# Designing a minibinder against shikimate kinase

The target is a Lachnospiraceae shikimate kinase, the enzyme that phosphorylates shikimate on the way to aromatic amino acids. Its binding site here combines helices and loops, with nonpolar patches among charged side chains.

Target sequence: MKNIILIGFMGTGKTTVSNTLSKLLDLNQIDTDNLIKVKEKLNITQIFQKKGEQYFRDCETKILKELDKSKNFILSCGGGMALKEENRRLMKELGVVVWLSAAPQTILSRVETNMERPILNGNMNLSYIENLIKKREKYYENAADIMITTDGKTVDQICDEIIIKLQNSKI

The starting binder has 79 residues and three helices: SKKKMMKELLEEMEELIEEMKEEDDEDQVLALALQVKSIIEFFKKVSKMAKGENTDDLVKEFKKLEKKFKKLLEMYDLD

The two are predicted to dock like this:
């Protein structure tokens, strides 16, 4: 079985989906941000502050270069990793790239559920999220072998769709 | 008073920015960013309504916090 590489914007459930797939497929789960934090012994903000943004982006690319594609894994990529062309090329060499997609309203709704404070001016926040997604869509599309919409689906439904599409593409 | 409201908004803004700096969950980072953006919008409205009150120190503090927030947005590609 090829490796599974999950990409997508914040609020699409990449981490939860990757953990569930890991259990279903009996594969090791790797989260790029977590791996960087463990290797650097710093959180992401501390890395930016102490070593700079370019250093962190180089760490992301280095993970992709150093992963052994012969060892079956599921990789959950930080939301900005697909923006860099070298990273997209490396992801395609590692395995099947799965883009988890969600509508801006779905992302806003999921994020609002976790907030302690009401959001003022909800239309402005929706437009803001729309613009962020628009800036990134072409890069996710360029990287992806498979796209799965997550709107209105449970984690189990999303995982089942991924598994089915992986099986069908092997035919 | 408008000045008291501005001070309370700055305290909340700073608290959320510090939470954002320590947050590892990208979904929660987006949630915090949206909350800070809401406070910024409201602070600007209240600041305009506070004409005739001495608020220069509060506006200066606001600009300092806004600069910190913009750097965090750049770190997460949310700018």
């Amino acid at each position: 079985m090829k490796n599974i590489i999950l990409i997508g914007f914040m609020g699409t459930g990449k981490t939860t989906v990757s953990n569930t797939l890991s259990k279903l497929l009996d594969l090791n789960q790797i989260d790029t941000d977590n791996l960087i934090k463990v290797k650097e012994k710093l959180n992401i903000t501390q890395i930016f502050q102490k070593k700079g943004e370019q250093y962190f982006r180089d760490c992301e690319t280095k993970i992709l270069k150093e992963l052994d594609k012969s060892k079956n894994f599921i990789l959950s990529c930080g939301g900005g990793m697909a923006l860099k062309e070298e990273n997209r090329r490396l992801m395609k060499e590692l395995g099947v790239v799965v883009w988890l997609s969600a509508a801006p309203q779905t992302i806003l709704s999921r994020v609002e559920t976790n907030m302690e404070r009401p959001i003022l001016n909800g239309n402005m926040n929706l437009s803001y999220i729309e613009n962020l997604i628009k800036k990134r869509e072409k890069y996710y599309e360029n990287a992806a072998d498979i796209m799965i919409t997550t709107d209105g689906k449970t984690v189990d439904q999303i995982c089942d769709e991924i598994i089915i599409k992986l099986q069908n593409s092997k035919i | 008073s408008k000045k008291k409201m501005m001070k309370e908004l700055l305290e909340e803004m700073e608290e959320l920015i510090e939470e954002m700096k320590e947050e590892d969950d990208e979904d929660q980072v987006l949630a915090l960013a949206l909350q800070v953006k809401s406070i910024i919008e409201f602070f600007k409205k209240v600041s305009k309504m506070a004409k005739g009150e001495n608020t220069d120190d509060l506006v200066k503090e606001f600009k300092k916090l806004e600069k910190k927030f913009k750097k965090l947005l750049e770190m997460y590609d949310l700018d």

All structures and outcomes here are computed by structure prediction, not measured. Each candidate makes its replacements in the incumbent, the best design so far, and is compared with it.

## E12R + E74A

E12R + E74A, placed in the starting design, leaves predicted binding about where it was. Glu12, in the binder's first helix, forms a salt bridge with target Arg117, which arginine gives up. Binder position 74 only grazes the target before and after. The bridge looks dispensable, and the incumbent stays.

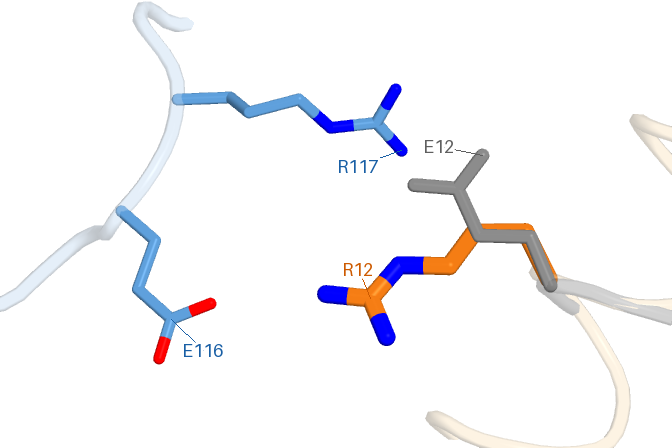
E12R beside target Glu116 and Arg117, with the old side chain gray, the new one orange and target residues blue. Here and below, any dashes link polar atoms that lie close in one sampled model; some don't hold up in repeat predictions, and the text doesn't count them.

## S38E + L72H

With S38E + L72H, modelled affinity roughly matches the incumbent's, so neither is kept. In the second helix, Glu38 retains serine's hydrogen bond to the target's Leu120 backbone and adds bonds to Asn121 and Asn125. Binder Leu34 and Phe42 lose some packing, however, perhaps offsetting this. His72, like the leucine, only brushes target Thr45.

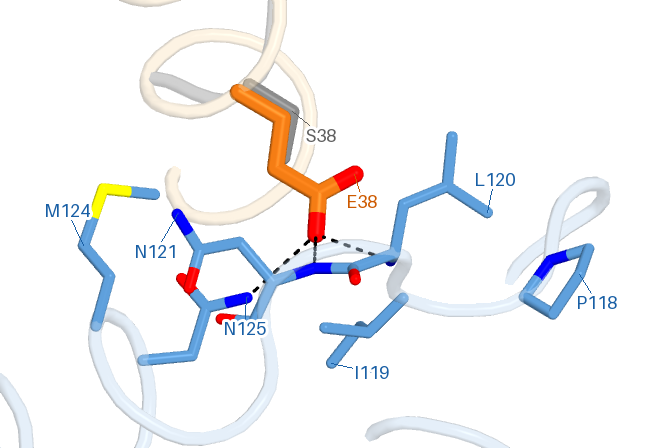
S38E beside the target's Ile119, Leu120, Asn121 and Asn125.

## K37N + L78K

When K37N + L78K is applied, contact with the target should weaken sharply, and no reliable pose emerges. In the incumbent, binder Lys37 lies against target Tyr128, while Leu78, in the binder's tail, rests on target Met10. Shortening the first or putting a charge at the second could each spoil nonpolar packing. The pair is dropped.

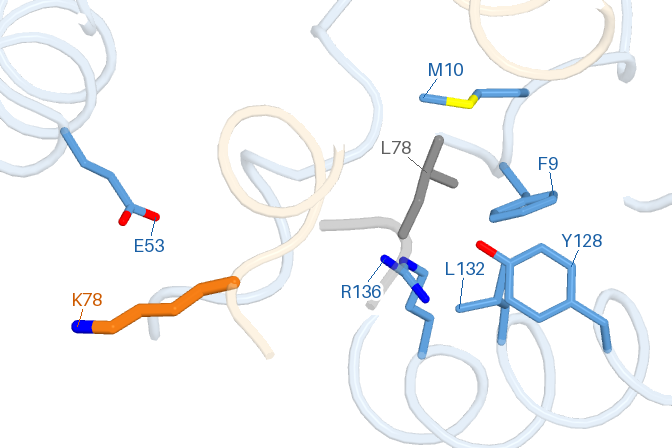
L78K laid onto the incumbent's pose, near target Met10, Tyr128 and Leu132.

## E22K + L34E

E22K + L34E shifts predicted binding far for the worse, leaving the binder's placement uncertain. Binder Glu22 hardly reaches the target, whereas Leu34, in the second helix, nestles against target Met115, Asn125 and Tyr128. Burying a carboxylate there is the likelier problem. The incumbent stands.

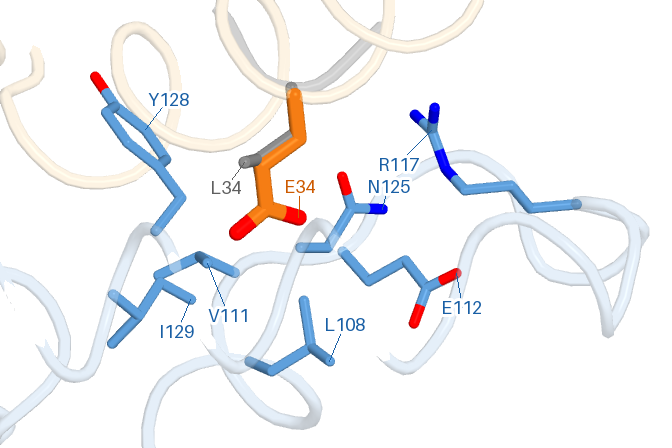
L34E among target Leu108, Val111, Asn125, Tyr128 and Ile129.

## E74K + D77E

For E74K + D77E, computed affinity is about level with the incumbent's. Glu77 preserves the binder tail's salt bridge to target Arg57 and backbone hydrogen bond to Arg136, so the longer acid seems to do the same job. Lys74, in the third helix, remains at the fringe of target Glu53 and Arg57. Neither goes forward.

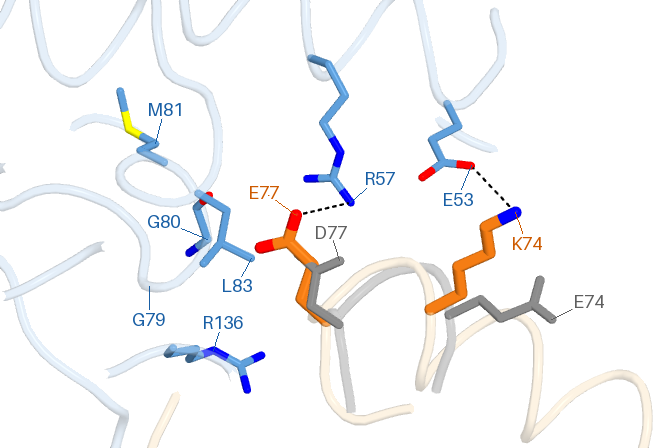
D77E and E74K near target Glu53, Arg57 and Arg136.

## E22H + A31S

Under E22H + A31S, binding should persist essentially unchanged. Binder Ala31 sits against target Val111 and Met115; serine keeps the Val111 contact and hydrogen-bonds to its backbone, but loses Met115. That looks like an even trade, and His22 stays peripheral. The incumbent is retained.

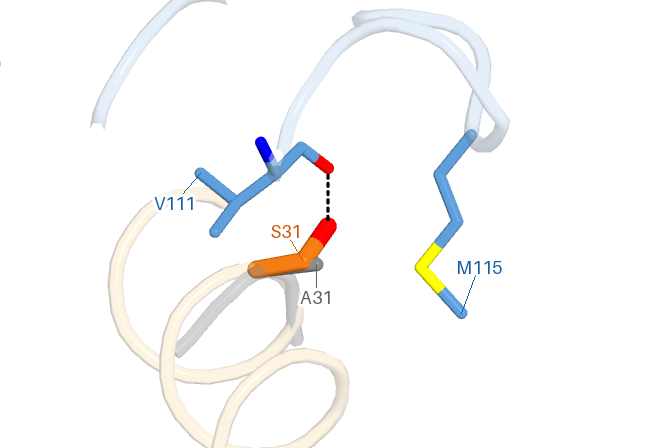
A31S next to target Val111 and Met115.

## E41Q + F42T

E41Q + F42T makes little difference to predicted binding and is not kept. Binder Gln41 leans on target Met124 as glutamate does, suggesting that charge matters little here. Thr42 largely gives up phenylalanine's packing on target Leu120, so that contact appears expendable.

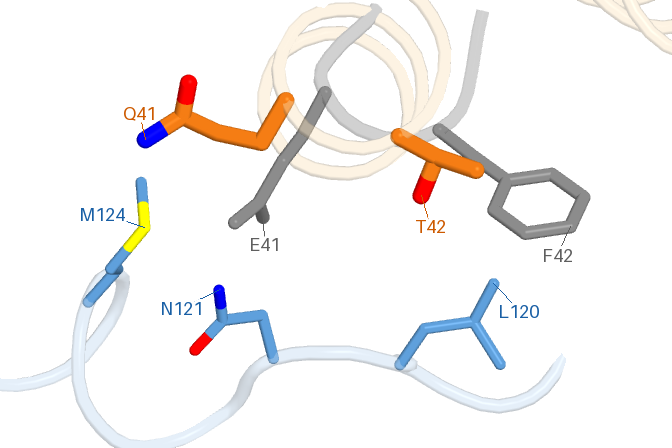
E41Q and F42T beside target Leu120, Asn121 and Met124.

## E15R + E41D

The candidate E15R + E41D has much the same modelled affinity as the incumbent. Binder position 15 goes from skimming target Arg117 to a salt bridge with Glu116. Asp41 holds on to target Met124 and adds a hydrogen bond to Asn121. Such polar bonds may gain little over bonds to water, and the incumbent remains.

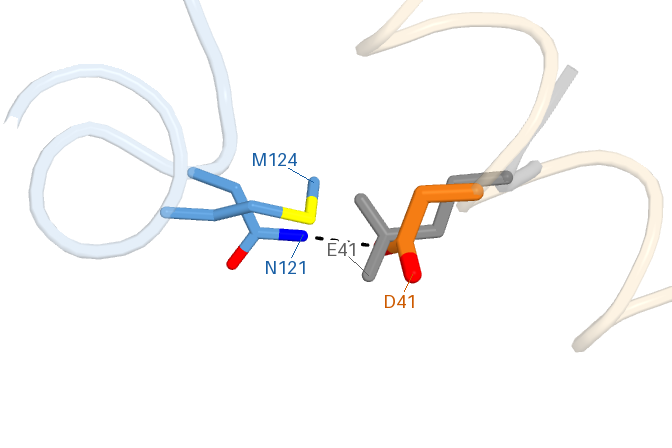
E41D with target Asn121 and Met124.

## L30K + L34P

With L30K + L34P, binding is expected to weaken greatly, and the model finds no convincing pose. Binder Leu30 normally covers target Met10 and Val111, one helical turn from Leu34. Lysine brings charge to that greasy patch, and proline both removes a leucine and may kink the helix. Either could account for the loss, and both are discarded.

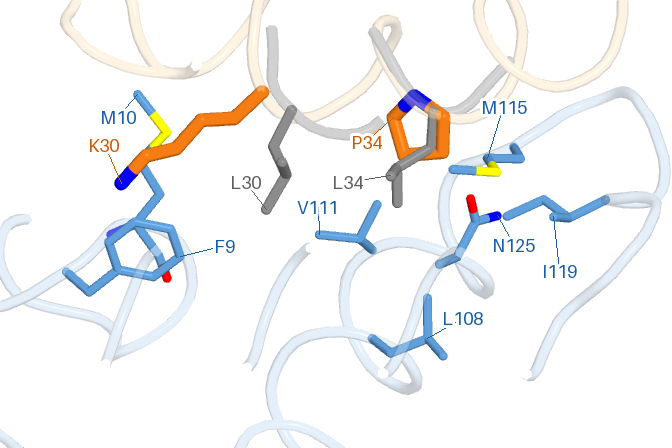
L34P and L30K laid onto the incumbent's pose, near target Met10, Val111, Met115 and Asn125.

## E12D + D24E

E12D + D24E leaves computed binding about where it stands. Binder Asp12 still pairs with target Arg117, and Glu24, in the loop after the first helix, still pairs with target Lys37, though each loses packing against its partner. The acids' length seems unimportant, and nothing is carried forward.

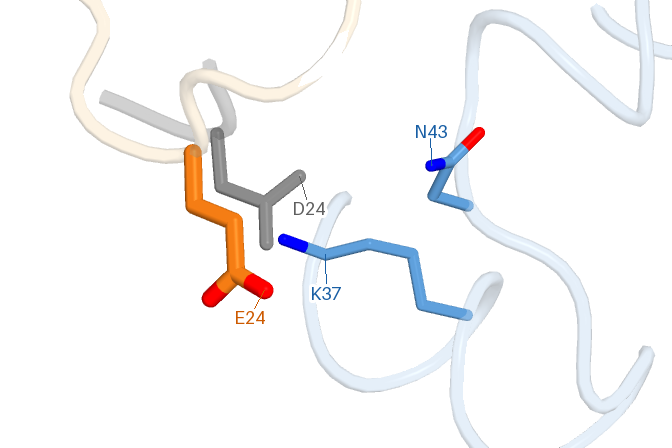
D24E near target Lys37 and Asn43.

## K37R + M75A

For K37R + M75A, predicted affinity increases, and this candidate becomes the incumbent. Binder Arg37 keeps lysine's contact with target Tyr128, extends to Met124 and hydrogen-bonds to Asn125, as suits a long side chain with a broad donor group. Binder Ala75 gives up methionine's contact with target Thr45 but retains Phe48 and the backbone bond to Arg57. The arginine offers the more obvious explanation, but the replacements are not tested separately.

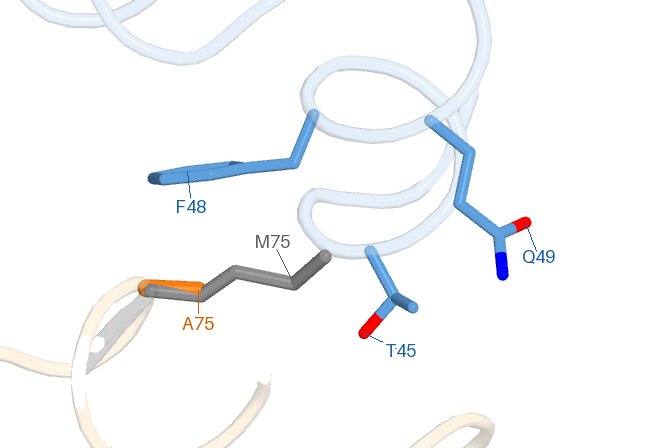
M75A facing target Thr45, Phe48 and Gln49.

## D24Y + E26V

When D24Y + E26V is applied, binding should weaken, so the incumbent holds. Binder Tyr24 still touches target Lys37 but cannot form aspartate's salt bridge. Val26, at the start of the second helix, keeps target Met10 but loses glutamate's bridge to Lys14. Lost charge pairing plausibly outweighs relief from the nearby negative charge of target Asp33.

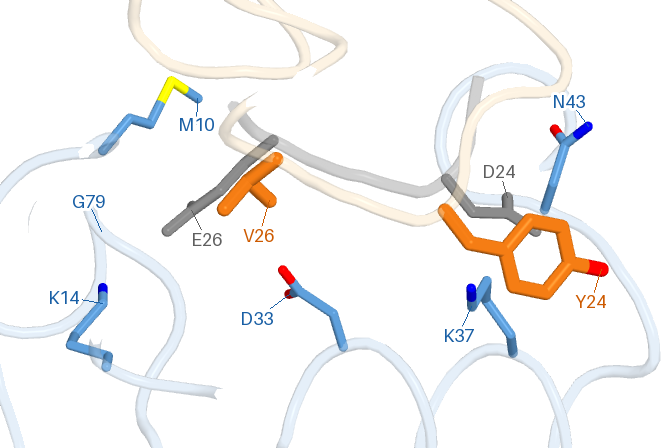
E26V and D24Y near target Met10, Lys14, Asp33 and Lys37.

## E12D + L34Q

E12D + L34Q turns predicted binding strongly unfavorable, with no dependable pose, and is dropped. E12D was tolerated earlier, which points to the glutamine. Binder Leu34 here contacts target Met115, Asn125, Tyr128 and Ile129, and even an uncharged polar side chain seems ill suited to this largely hydrophobic pocket.

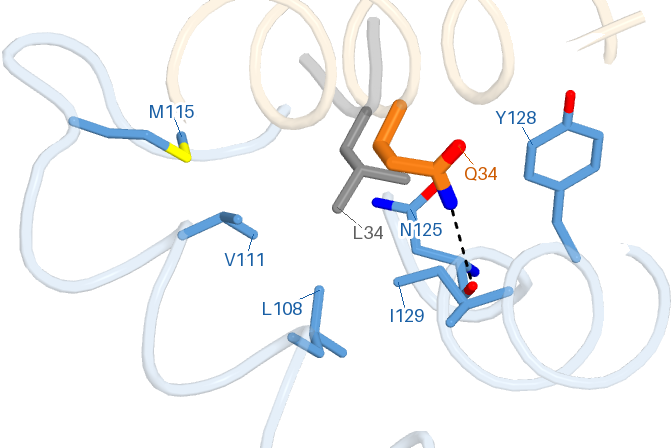
L34Q among target Val111, Met115, Asn125, Tyr128 and Ile129.

## D24N + Y76W

With D24N + Y76W, modelled affinity rises, giving a new incumbent. Binder Asn24 trades the salt bridge with target Lys37 for hydrogen bonds to the backbone of Asp33 and Ile44; unlike aspartate, its amide can donate as well as accept. In the third helix, Tyr76 has only glancing contacts in the preceding design, while the larger Trp76 packs against target Met10 and Ile44 and hydrogen-bonds to Thr45. Both may contribute. Since position 24 can do without its bridge, E26V becomes the stronger suspect in D24Y + E26V.

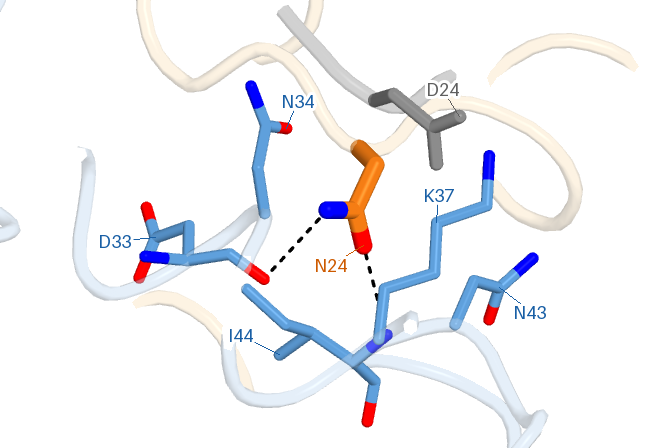
D24N with target Asp33, Lys37, Asn43 and Ile44.

## E22V + R37M

Under E22V + R37M, binding is expected to fall steeply, and the incumbent stays. Binder Met37 still lies on target Tyr128 but loses arginine's hydrogen bond to Asn125, while position 22 remains marginal. The contacts do not fully explain so large a drop, since the original lysine also lacks that bond. Positive charge at binder position 37 may matter, though E22V cannot be excluded.

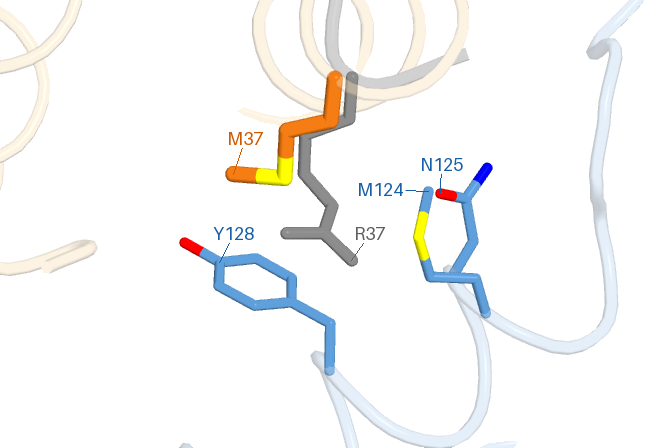
R37M beside target Met124, Asn125 and Tyr128.

## M5K + E74K

M5K + E74K shifts predicted binding favorably, and both replacements are kept. Binder position 5 has no lasting target contact with either side chain. Lys74 retains glutamate's packing on target Phe48 and adds a salt bridge to Glu53 and a backbone hydrogen bond to Arg57. Earlier, alongside D77E, the same lysine formed no bridge and brought no gain, so the intervening changes at binder positions 75 and 76 may have brought it within reach. An indirect contribution from M5K remains possible.

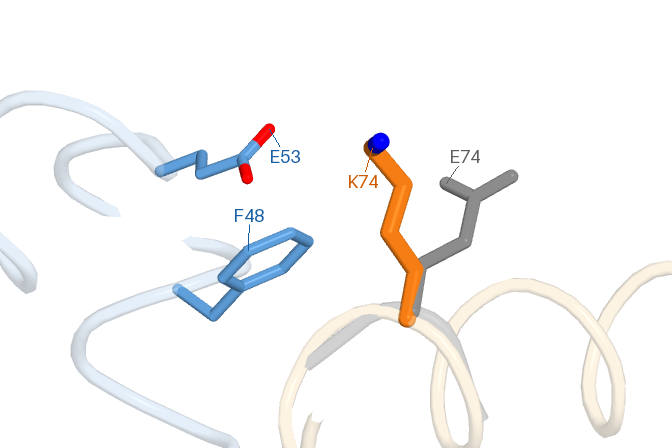
E74K next to target Phe48 and Glu53.

## Q35I + D77Q

For Q35I + D77Q, computed affinity is close to the incumbent's, and neither is adopted. Binder Ile35 extends glutamine's contact with target Met115 to Arg117 and Ile119. Gln77 exchanges the salt bridge to target Arg57 for a hydrogen bond and packing, keeping the backbone bond to Arg136. The changes may cancel, or both may be minor.

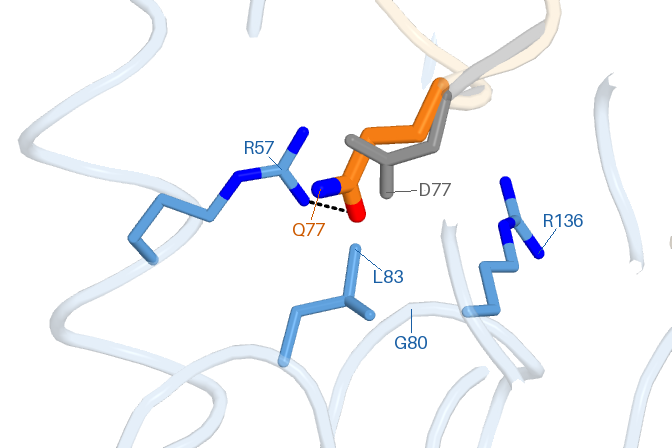
D77Q near target Arg57 and Arg136.

## The final design

The best design carries M5K + D24N + K37R + E74K + M75A + Y76W. It is predicted to bind far better than the starting design, with a confidently modelled interface.

Final sequence: SKKKKMKELLEEMEELIEEMKEENDEDQVLALALQVRSIIEFFKKVSKMAKGENTDDLVKEFKKLEKKFKKLLKAWDLD

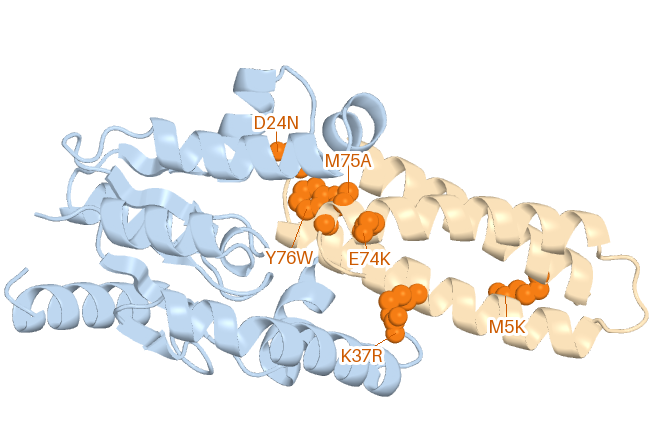
The final complex, with the target pale blue, the binder pale orange and side chains that differ from the start as orange spheres.

## What this target wants

The predictions favor a hydrophobic face on the binder's second helix: Leu30 against target Met10 and Val111, and above all Leu34 against Met115, Ile119 and Tyr128. Every candidate with a charged, polar or proline residue at position 34 fares far worse. Binder position 37 appears to need a long, basic side chain over target Tyr128, with arginine also reaching Asn125.

Around the third helix, the favored combination is binder Lys74 paired with target Glu53, a small Ala75 by Phe48, and bulky aromatic Trp76 against Met10 and Ile44. Binder Leu78, also on Met10, is best kept nonpolar. The models further favor an amide at binder position 24 to bond with the target backbone, and an acid at 26 facing target Lys14. These preferences all come from paired replacements, so individual contributions are inferred.

Binder positions 12, 15, 35, 38, 41, 42 and 77 tolerate the changes tried, but extra contacts there bring no clear predicted gain. The main things to avoid are charge or polarity in place of the leucines, proline in the second helix, and loss of the basic side chain at binder position 37.